# Nanobody swaps against a bacterial MOFRL family protein

A leucine on one β-strand of the target, a bacterial MOFRL family protein, lies where all three CDR loops of the starting nanobody meet.

Target: MTHFCLNNVPDSCEAAVEAAREMGISSMVFSTFIEGESREAGYFFASMAREIQANHRPIKAPCFVFCSGETTTKVEDGCRGTGGPSHELALGFAHGARYTAGAALASVDTEGTDGTTRYAGALTDSQTLRMLSEKGINIFDVFRTHDCGGALECTQDSILTGNTGTNLCDFNVMYVPEAE

Starting nanobody: QVQLQESGGGLVQAGGSLRLSCAASERSSSIPVEGWFRQGPGKEREFAAAIFISDGTTYYADSVKGRFTISRDNDKNTVYLQMNSLKPDDTAVYYCAAAEIVILRSPGNDEYYDYWGQGTQVTVSS

Computed backbone of the complex, before any changes:
């Protein structure tokens, strides 16, 4: 599933739905107009993963949920952390996803660089917070300093892409497996 | 469409050295990672080494770390695998590969690599 998510970050959500259909996995587009604060959007998506696993709505697991749009990260002057909207969204998702059974999210800037990093974004899942903790990294410190790029590079969850030659919006792919 | 061509394979005595080359048919800015995989007789294909094109960061399988060195000549669109202190267990078909997208913790996951060469045989005799 990780490879599908990374290799099928398409030009549109419609292409993503077709790719999921070819795999025989249910999917839906949640929105192509996602805006607001990137970390909070990620946390919200984790709440959808929890709903899907607990109550089987709006779609039954296993499934993909696709989103695109332009979320932002407001960074105060003097912060030295790295990462941009895609890293922040992915780590916000990881924060909420610890309550799920294996939910994962990939968030990428389709131009291939997120903030000041060399990465397009990150892939996080329900184990990401544990991995950060094992490396002595406190997620709330990361959020306060806006260093989601540094933290996710440390856990090696960063996504590398080449130059895509496009100026599309951010793209987000959530995978929700069945709960045990 | 990137096409990859390996060269430099052959027969070598244990303890010897060999350098493999992988030439790309065209330069592509959409390729952030190039690497080498190998498949020994009766074995599954396994990762050997990878290089991130933009900054030269390298990754190695534990089985070759310290003996193999991956490098790239950007002017020639060519990736090299220098193999030193070769052992009979290094006998394999070596494949050059390129990926448009990877996650850092799994640079050796062959599912990320979309472009593959035809392979070059390396045989290490005892």
């Amino acid at each position: 599933m990780t490879h599908f998510c990374l290799n099928n970050v398409p030009d549109s959500c419609e292409a993503a739905v077709e790719a999921a259909r070819e795999m025989g996995i249910s999917s839906m587009v949640f929105s192509t107009f996602i805006e607001g604060e990137s970390r909070e959007a990620g946390y919200f998506f984790a709440s959808m993963a929890r709903e899907i696993q607990a109550n089987h709505r709006p779609i039954k697991a296993p499934c993909f949920v696709f989103c695109s749009g332009e979320t932002t990260t407001k960074v105060e002057d003097g912060c030295r952390g790295t990462g941009g909207p895609s890293h922040e969204l992915a780590l916000g998702f990881a924060h909420g996803a610890r309550y799920t059974a294996g939910a994962a999210l990939a968030s990428v800037d389709t131009e291939g660089t997120d903030g000041t990093t060399r990465y397009a974004g990150a892939l996080t899942d329900s184990q990401t917070l544990r991995m950060l903790s094992e490396k002595g990294i406190n997620i709330f410190d990361v959020f306060r300093t806006h260093d989601c790029g540094g933290a996710l590079e440390c856990t090696q969850d960063s996504i590398l892409t080449g130059n895509t030659g496009t100026n599309l919006c951010d793209f987000n792919v959530m995978y929700v497996p069945e709960a045990e | 469409q990137v096409q990859l061509q390996e060269s430099g394979g052959g027969l070598v005595q244990a303890g010897g050295s060999l350098r493999l080359s992988c030439a790309a048919s065209e330069r592509s800015s959409s390729i952030p990672v190039e690497g080498w995989f190998r498949q020994g007789p009766g074995k599954e294909r396994e990762f050997a080494a990878a290089i991130f094109i933009s900054d030269g960061t390298t990754y190695y399988a534990d089985s070759v770390k310290g003996r193999f060195t991956i490098s790239r000549d950007n002017d020639k669109n060519t990736v090299y695998l220098q193999m030193n202190s070769l052992k009979p267990d290094d006998t394999a078909v070596y494949y050059c590969a390129a990926a448009e997208i990877v996650i850092l913790r799994s640079p050796g996951n062959d599912e990320y690599y979309d472009y593959w060469g035809q392979g070059t045989q390396v045989t290490v005799s005892s």

All structures and effects on binding here come from computation, with nothing measured by experiment. Numbering runs sequentially along each chain, without an antibody scheme, and every swap is in the nanobody.

That leucine is target L160. CDR3 runs alongside its strand, making backbone hydrogen bonds to target Q156, S158, L160 and G162, while CDR2 reaches target R118. Each mutant is built on and compared with the current lead, initially the starting nanobody.

## 1. L104I

CDR3's L104 packs against target Y119, Q156 and S158 and shares a backbone hydrogen bond with the serine. Predicted affinity is lower with isoleucine. No reliable pose emerges, but branching nearer the backbone may fit this spot poorly.

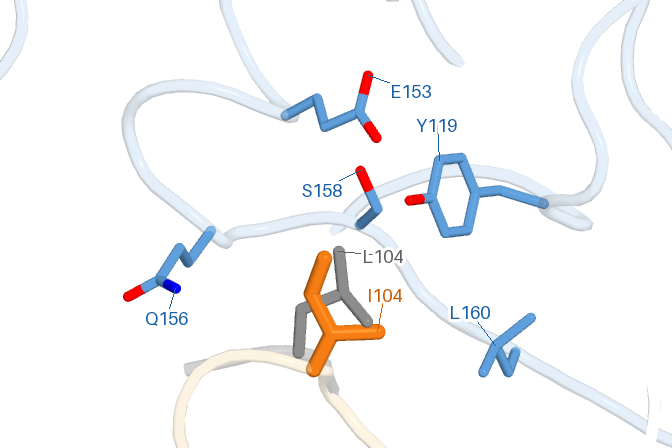
L104I near target Y119, Q156 and S158, with the old side chain gray, the new one orange and target residues blue. In every panel, a dashed line is a polar contact in that particular model; the discussion ignores those that don't recur across predictions.

## 2. I101Y + I103L + E111D

In CDR3, I101 contacts target L6, I159 and T161, I103 contacts target L6, L123 and D157, and E111 hydrogen-bonds through backbone to target H3 and N7. The predicted loss is large. The pose is uncertain; tyrosine may crowd the space beside target L6, though any of the swaps could be responsible.

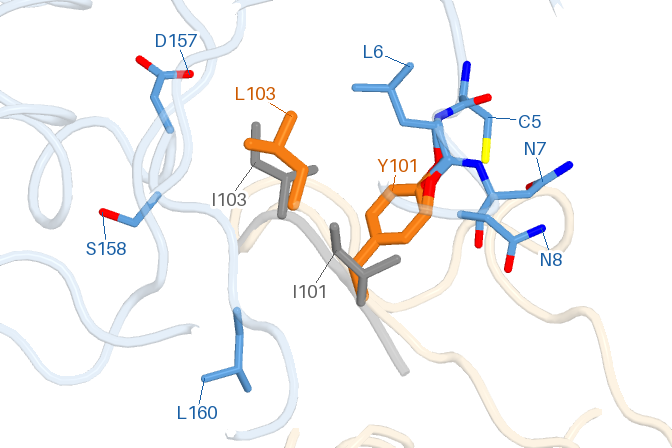
I101Y and I103L near target L6, D157 and L160.

## 3. P32H + R105Y + E111H

CDR1's P32 rests on target L160, T161 and G162. In CDR3, R105 forms a salt bridge with target D157, and E111 touches target H3. Predicted binding is much weaker, with no dependable pose. Tyrosine cannot keep the salt bridge, one plausible cost among the three changes.

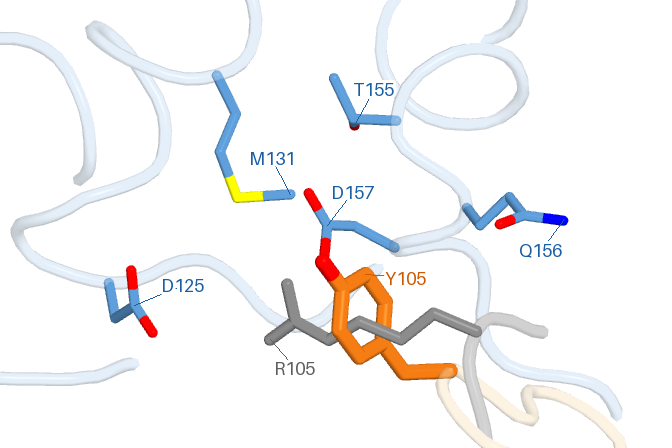
R105Y, laid onto the earlier design's pose, near target Q156 and D157.

## 4. V102I + N109D

Within CDR3, V102 pairs its backbone with target L160 and packs against it, while N109 has no lasting contact. This mutant ranks higher and becomes the current lead. I102 keeps both interactions, and D109 stays off the target. Isoleucine may add useful nonpolar bulk while retaining valine's strand-favoring β-branch, but the swaps are not separated.

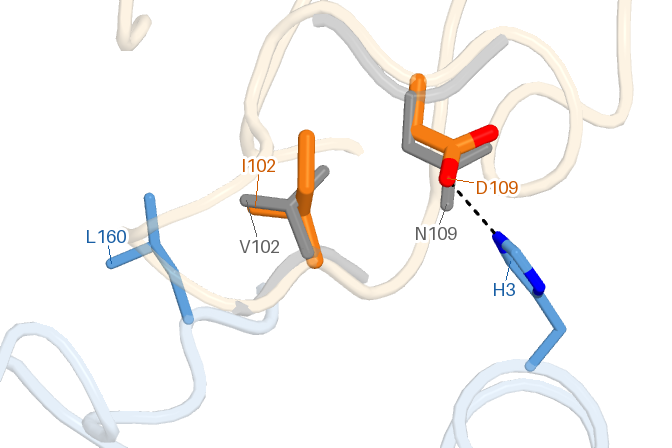
V102I and N109D with target H3 and L160.

## 5. P32A + I53W + S106G

P32 lies against target L160, T161 and G162; neither CDR2's I53 nor CDR3's S106 steadily touches the target. The result is a predicted gain, and all three swaps carry forward. A32 packs only on target T161, W53 and G106 make no stable contact, and L104 now reaches target E153 and L160. The loops may settle better, through no identifiable single swap.

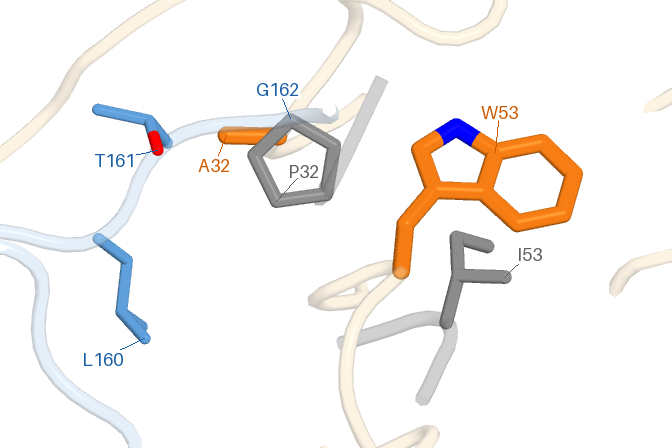
P32A and I53W near target L160, T161 and G162.

## 6. S29L + S30A + I102F

In CDR1, S29 makes a backbone hydrogen bond with target N163, and S30 grazes target G162 and N163. I102 pairs with target L160. Predicted affinity is far lower, and the model finds no convincing pose. Phenylalanine gives up the β-branch, a possible cause confounded by the CDR1 swaps.

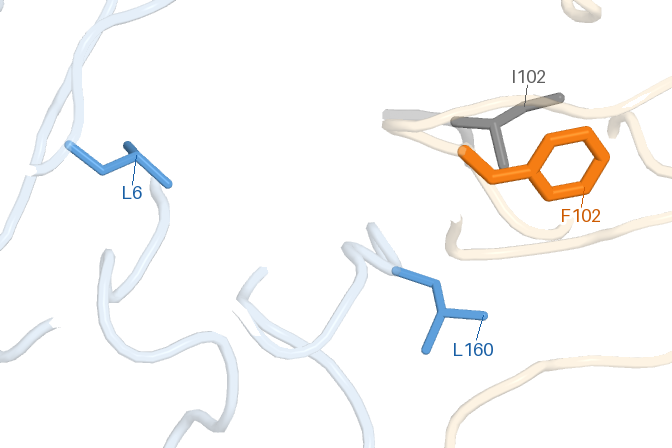
I102F near target L6 and L160.

## 7. I102L

I102, backbone-bonded to target L160, changes alone to its isomer. The mutant ranks far lower. L102 keeps the hydrogen bond and packs on target L160, so the contacts do not explain the drop. Since valine and isoleucine both serve here, β-branching may help hold CDR3 extended.

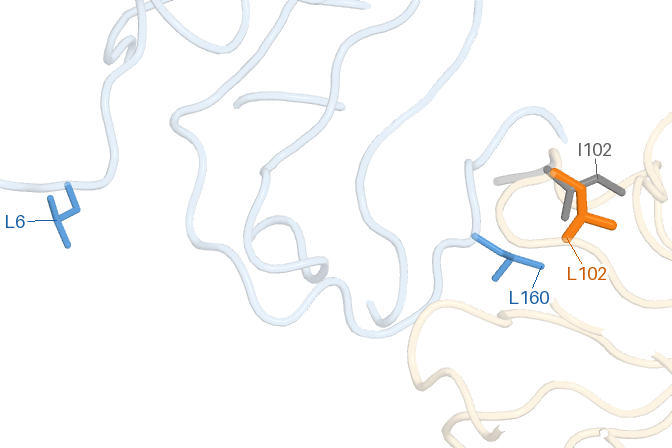
I102L beside target L6 and L160.

## 8. P107L

CDR3's P107 has no persistent target contact. Leucine brings a large predicted gain and joins the current lead. L107 only brushes target L160, but V33 and I102 now pack on that leucine and F52 on target R118. L104 loses its packing on target E153, S158 and L160. The benefit may be indirect, with proline's removal letting the loop reseat.

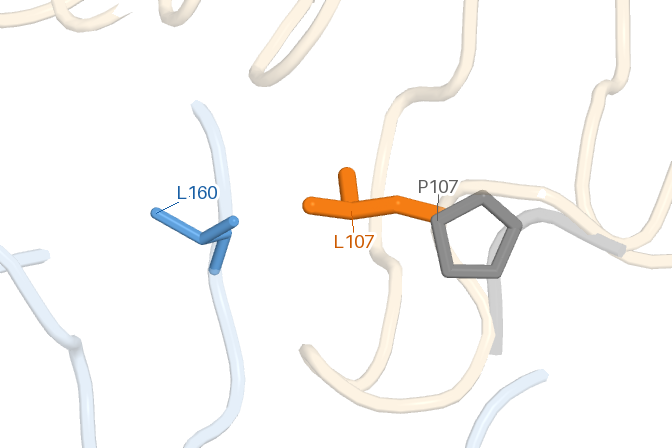
P107L near target L160.

## 9. S54A + D55N + I103L

In CDR2, S54 skims target R118 and D55 forms a salt bridge with it. I103 touches target T2, L6 and D157. Predicted binding is weaker. A54 grazes target T113, N55 scarcely reaches target R118, and L103 loses target T2. The missing salt bridge is a likely contributor, although I103L also appears in unsuccessful mutant 2.

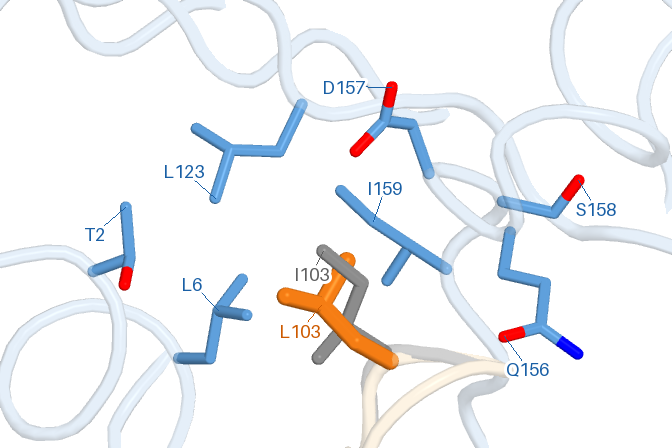
I103L near target T2, L6 and D157.

## 10. A32Q + S54E + L104S

A32 packs on target L160 and T161, S54 lightly touches target R118, and L104 lies against target Q156 while bonding to target S158. The mutant ranks much lower and lacks a trustworthy pose. Serine removes most of leucine's nonpolar surface, and glutamine may crowd position 32, but their shares are unknown.

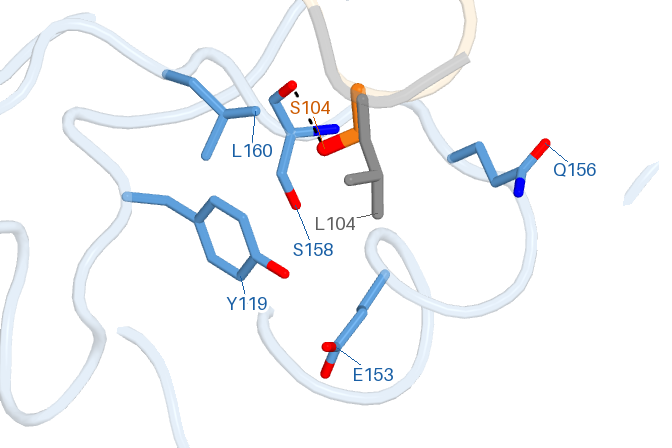
L104S near target Y119, Q156 and S158.

## 11. S54R

S54 has only its glancing contact with target R118. With arginine, predicted affinity is higher, making this the current lead. R54 packs on target T113, W53 gains a hydrogen bond to the target T161 backbone and packing on target G162, and V33 leaves target L160. The long side chain probably bridges a gap that serine cannot.

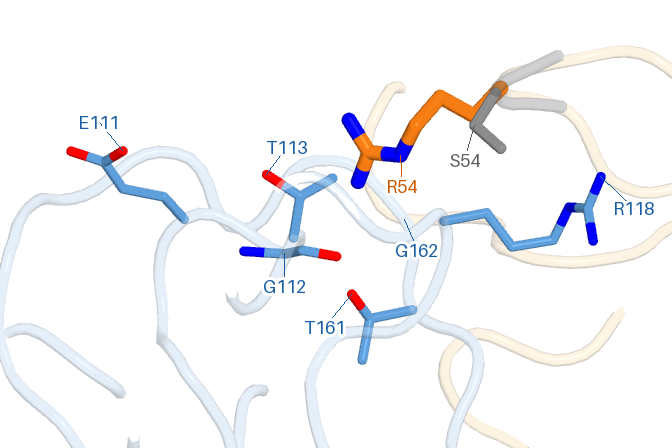
S54R near target T113, R118 and T161.

## 12. F52L

CDR2's F52 touches both target R118 and L160. Swapping it gives a predicted loss. L52 keeps only target L160, and although R54 gains contacts, the hydrogen bonds from W53 to target T161 and T57 to target R118 disappear. An aromatic ring seems better suited to spanning the arginine and leucine.

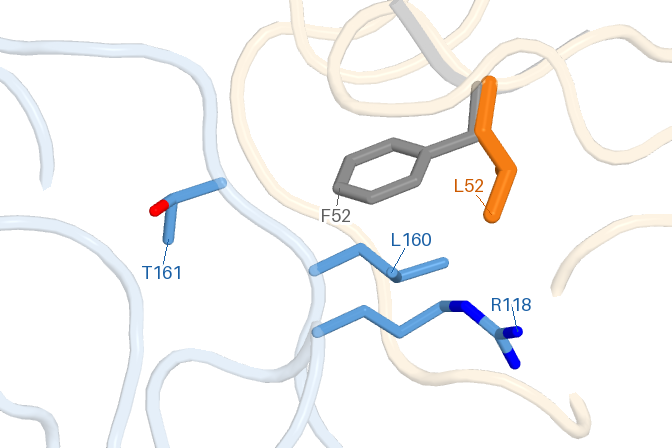
F52L near target R118 and L160.

## 13. S30N + T57V

S30 sits at the fringe of target G162 and N163, and CDR2's T57 hydrogen-bonds to target R118. Predicted affinity is essentially unchanged, and neither swap is kept. N30 remains peripheral, V57 packs on target R118, and I101 loses target L6. The threonine's hydrogen bond appears replaceable.

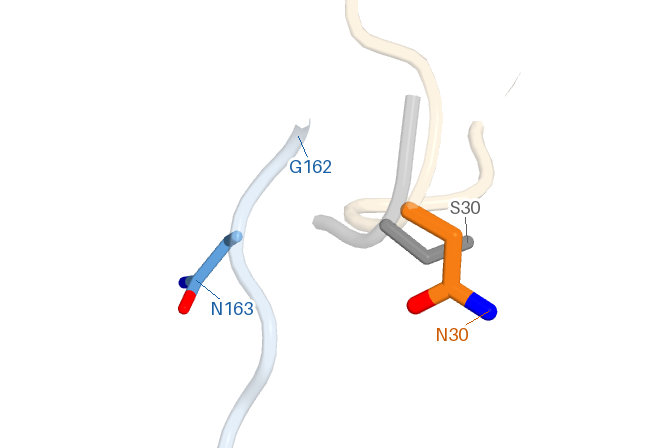
S30N near target G162 and N163.

## 14. W53Y + I101T + I102Y

W53 bonds to target T161 and packs on target G162 and N163. I101 contacts target L6, I159 and T161, and I102 lies on target L160. A large predicted loss follows. Y53 has no steady contact, T101 loses target I159, and Y102 keeps its backbone bond without the packing. Thinner packing along the strand is a plausible cause, and position 102 again lacks a β-branch.

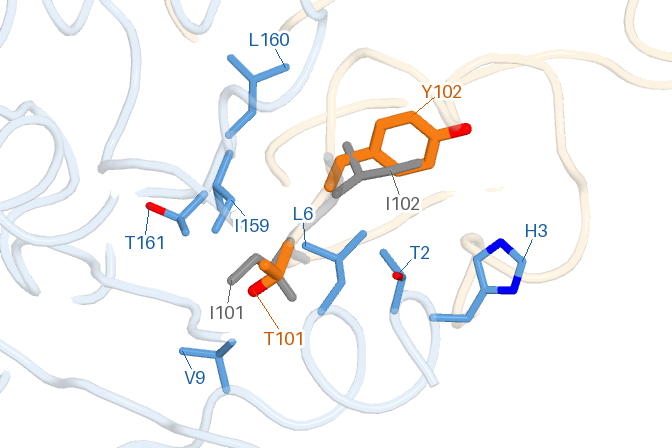
I101T and I102Y near target L6, I159, L160 and T161.

## 15. T57E

T57 offers its hydrogen bond to target R118. The glutamate mutant ranks about level, so the current lead stands. E57 packs on the arginine and forms a salt bridge, perhaps adding little because D55 already pairs with that charge.

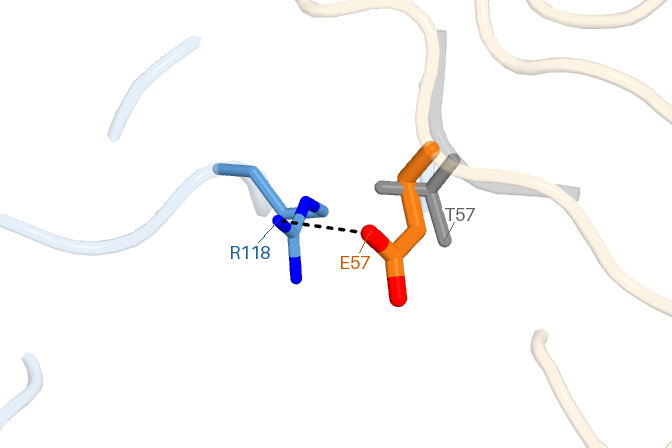
T57E beside target R118.

## 16. I101V + L104K

I101 touches target L6, I159 and T161, while L104 packs on target Y119, Q156, S158 and L160. Predicted binding is far weaker. V101 retains only target T161. K104 gains a salt bridge with target E153 but loses target Y119 and brings its positive charge near target R118. Repulsion and lost nonpolar packing may both contribute.

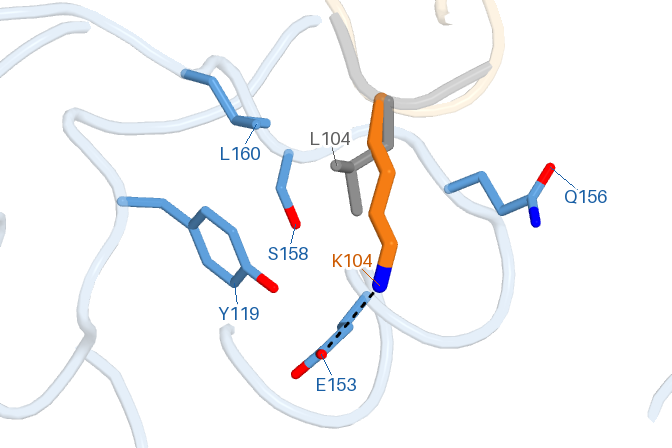
L104K near target Y119, E153 and Q156.

## 17. I103Y + R105I

I103 packs on target D157, while R105 forms a salt bridge there and a backbone bond with target Q156. Predicted affinity is much lower. Y103 merely skims target Q156, S158 and I159. I105 keeps the backbone bond but loses the salt bridge, and CDR2 loses some contact with target R118. The missing charge may matter, as in mutant 3, though neither mutant isolates it.

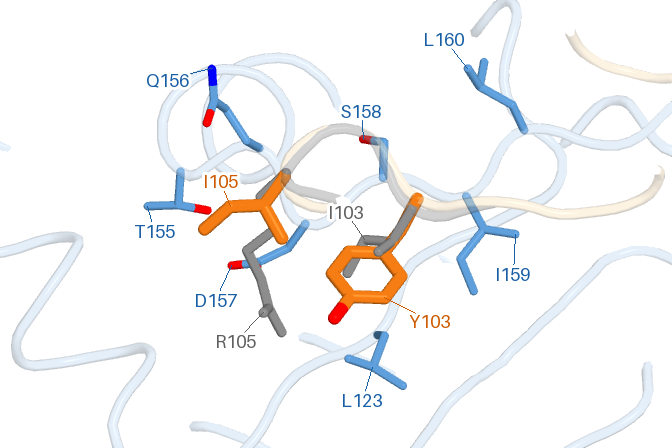
I103Y and R105I near target Q156, D157 and I159.

## What this target wants

The best design is mutant 11, carrying P32A + I53W + S54R + V102I + S106G + P107L + N109D. It ranks far higher than the start, with a confidently modelled interface.

Final nanobody: QVQLQESGGGLVQAGGSLRLSCAASERSSSIAVEGWFRQGPGKEREFAAAIFWRDGTTYYADSVKGRFTISRDNDKNTVYLQMNSLKPDDTAVYYCAAAEIIILRGLGDDEYYDYWGQGTQVTVSS

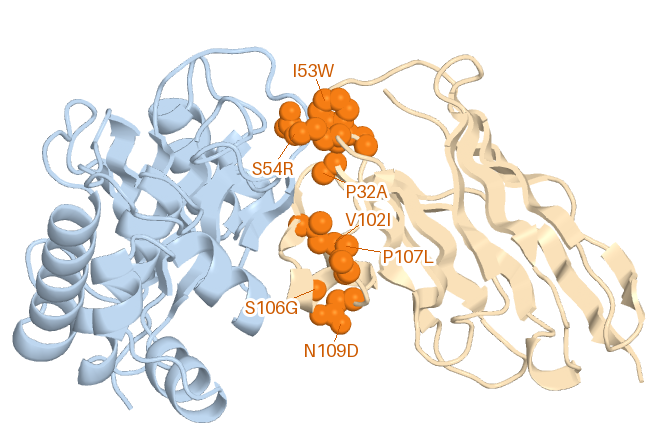
The final complex, with the target pale blue, the nanobody pale orange and side chains that differ from the start as orange spheres.

The predictions favor an extended CDR3 whose positions 100, 102, 104 and 105 pair backbone to backbone with the target. Shape matters along it: single swaps favor β-branched isoleucine over leucine at 102, the reverse at 104, and leucine over proline at 107. In CDR2 they favor aromatic F52 across target R118 and L160, and long R54 against target T113.

Combined swaps suggest, less firmly, keeping isoleucine at 101 and 103, a small residue at 32, W53 by target T161, and the salt bridges from D55 to target R118 and R105 to target D157. Positions 30 and 57 appear tolerant. The predictions discourage aromatics at 101–103 and polar or charged residues at 104, and a new salt bridge does not by itself ensure a predicted gain.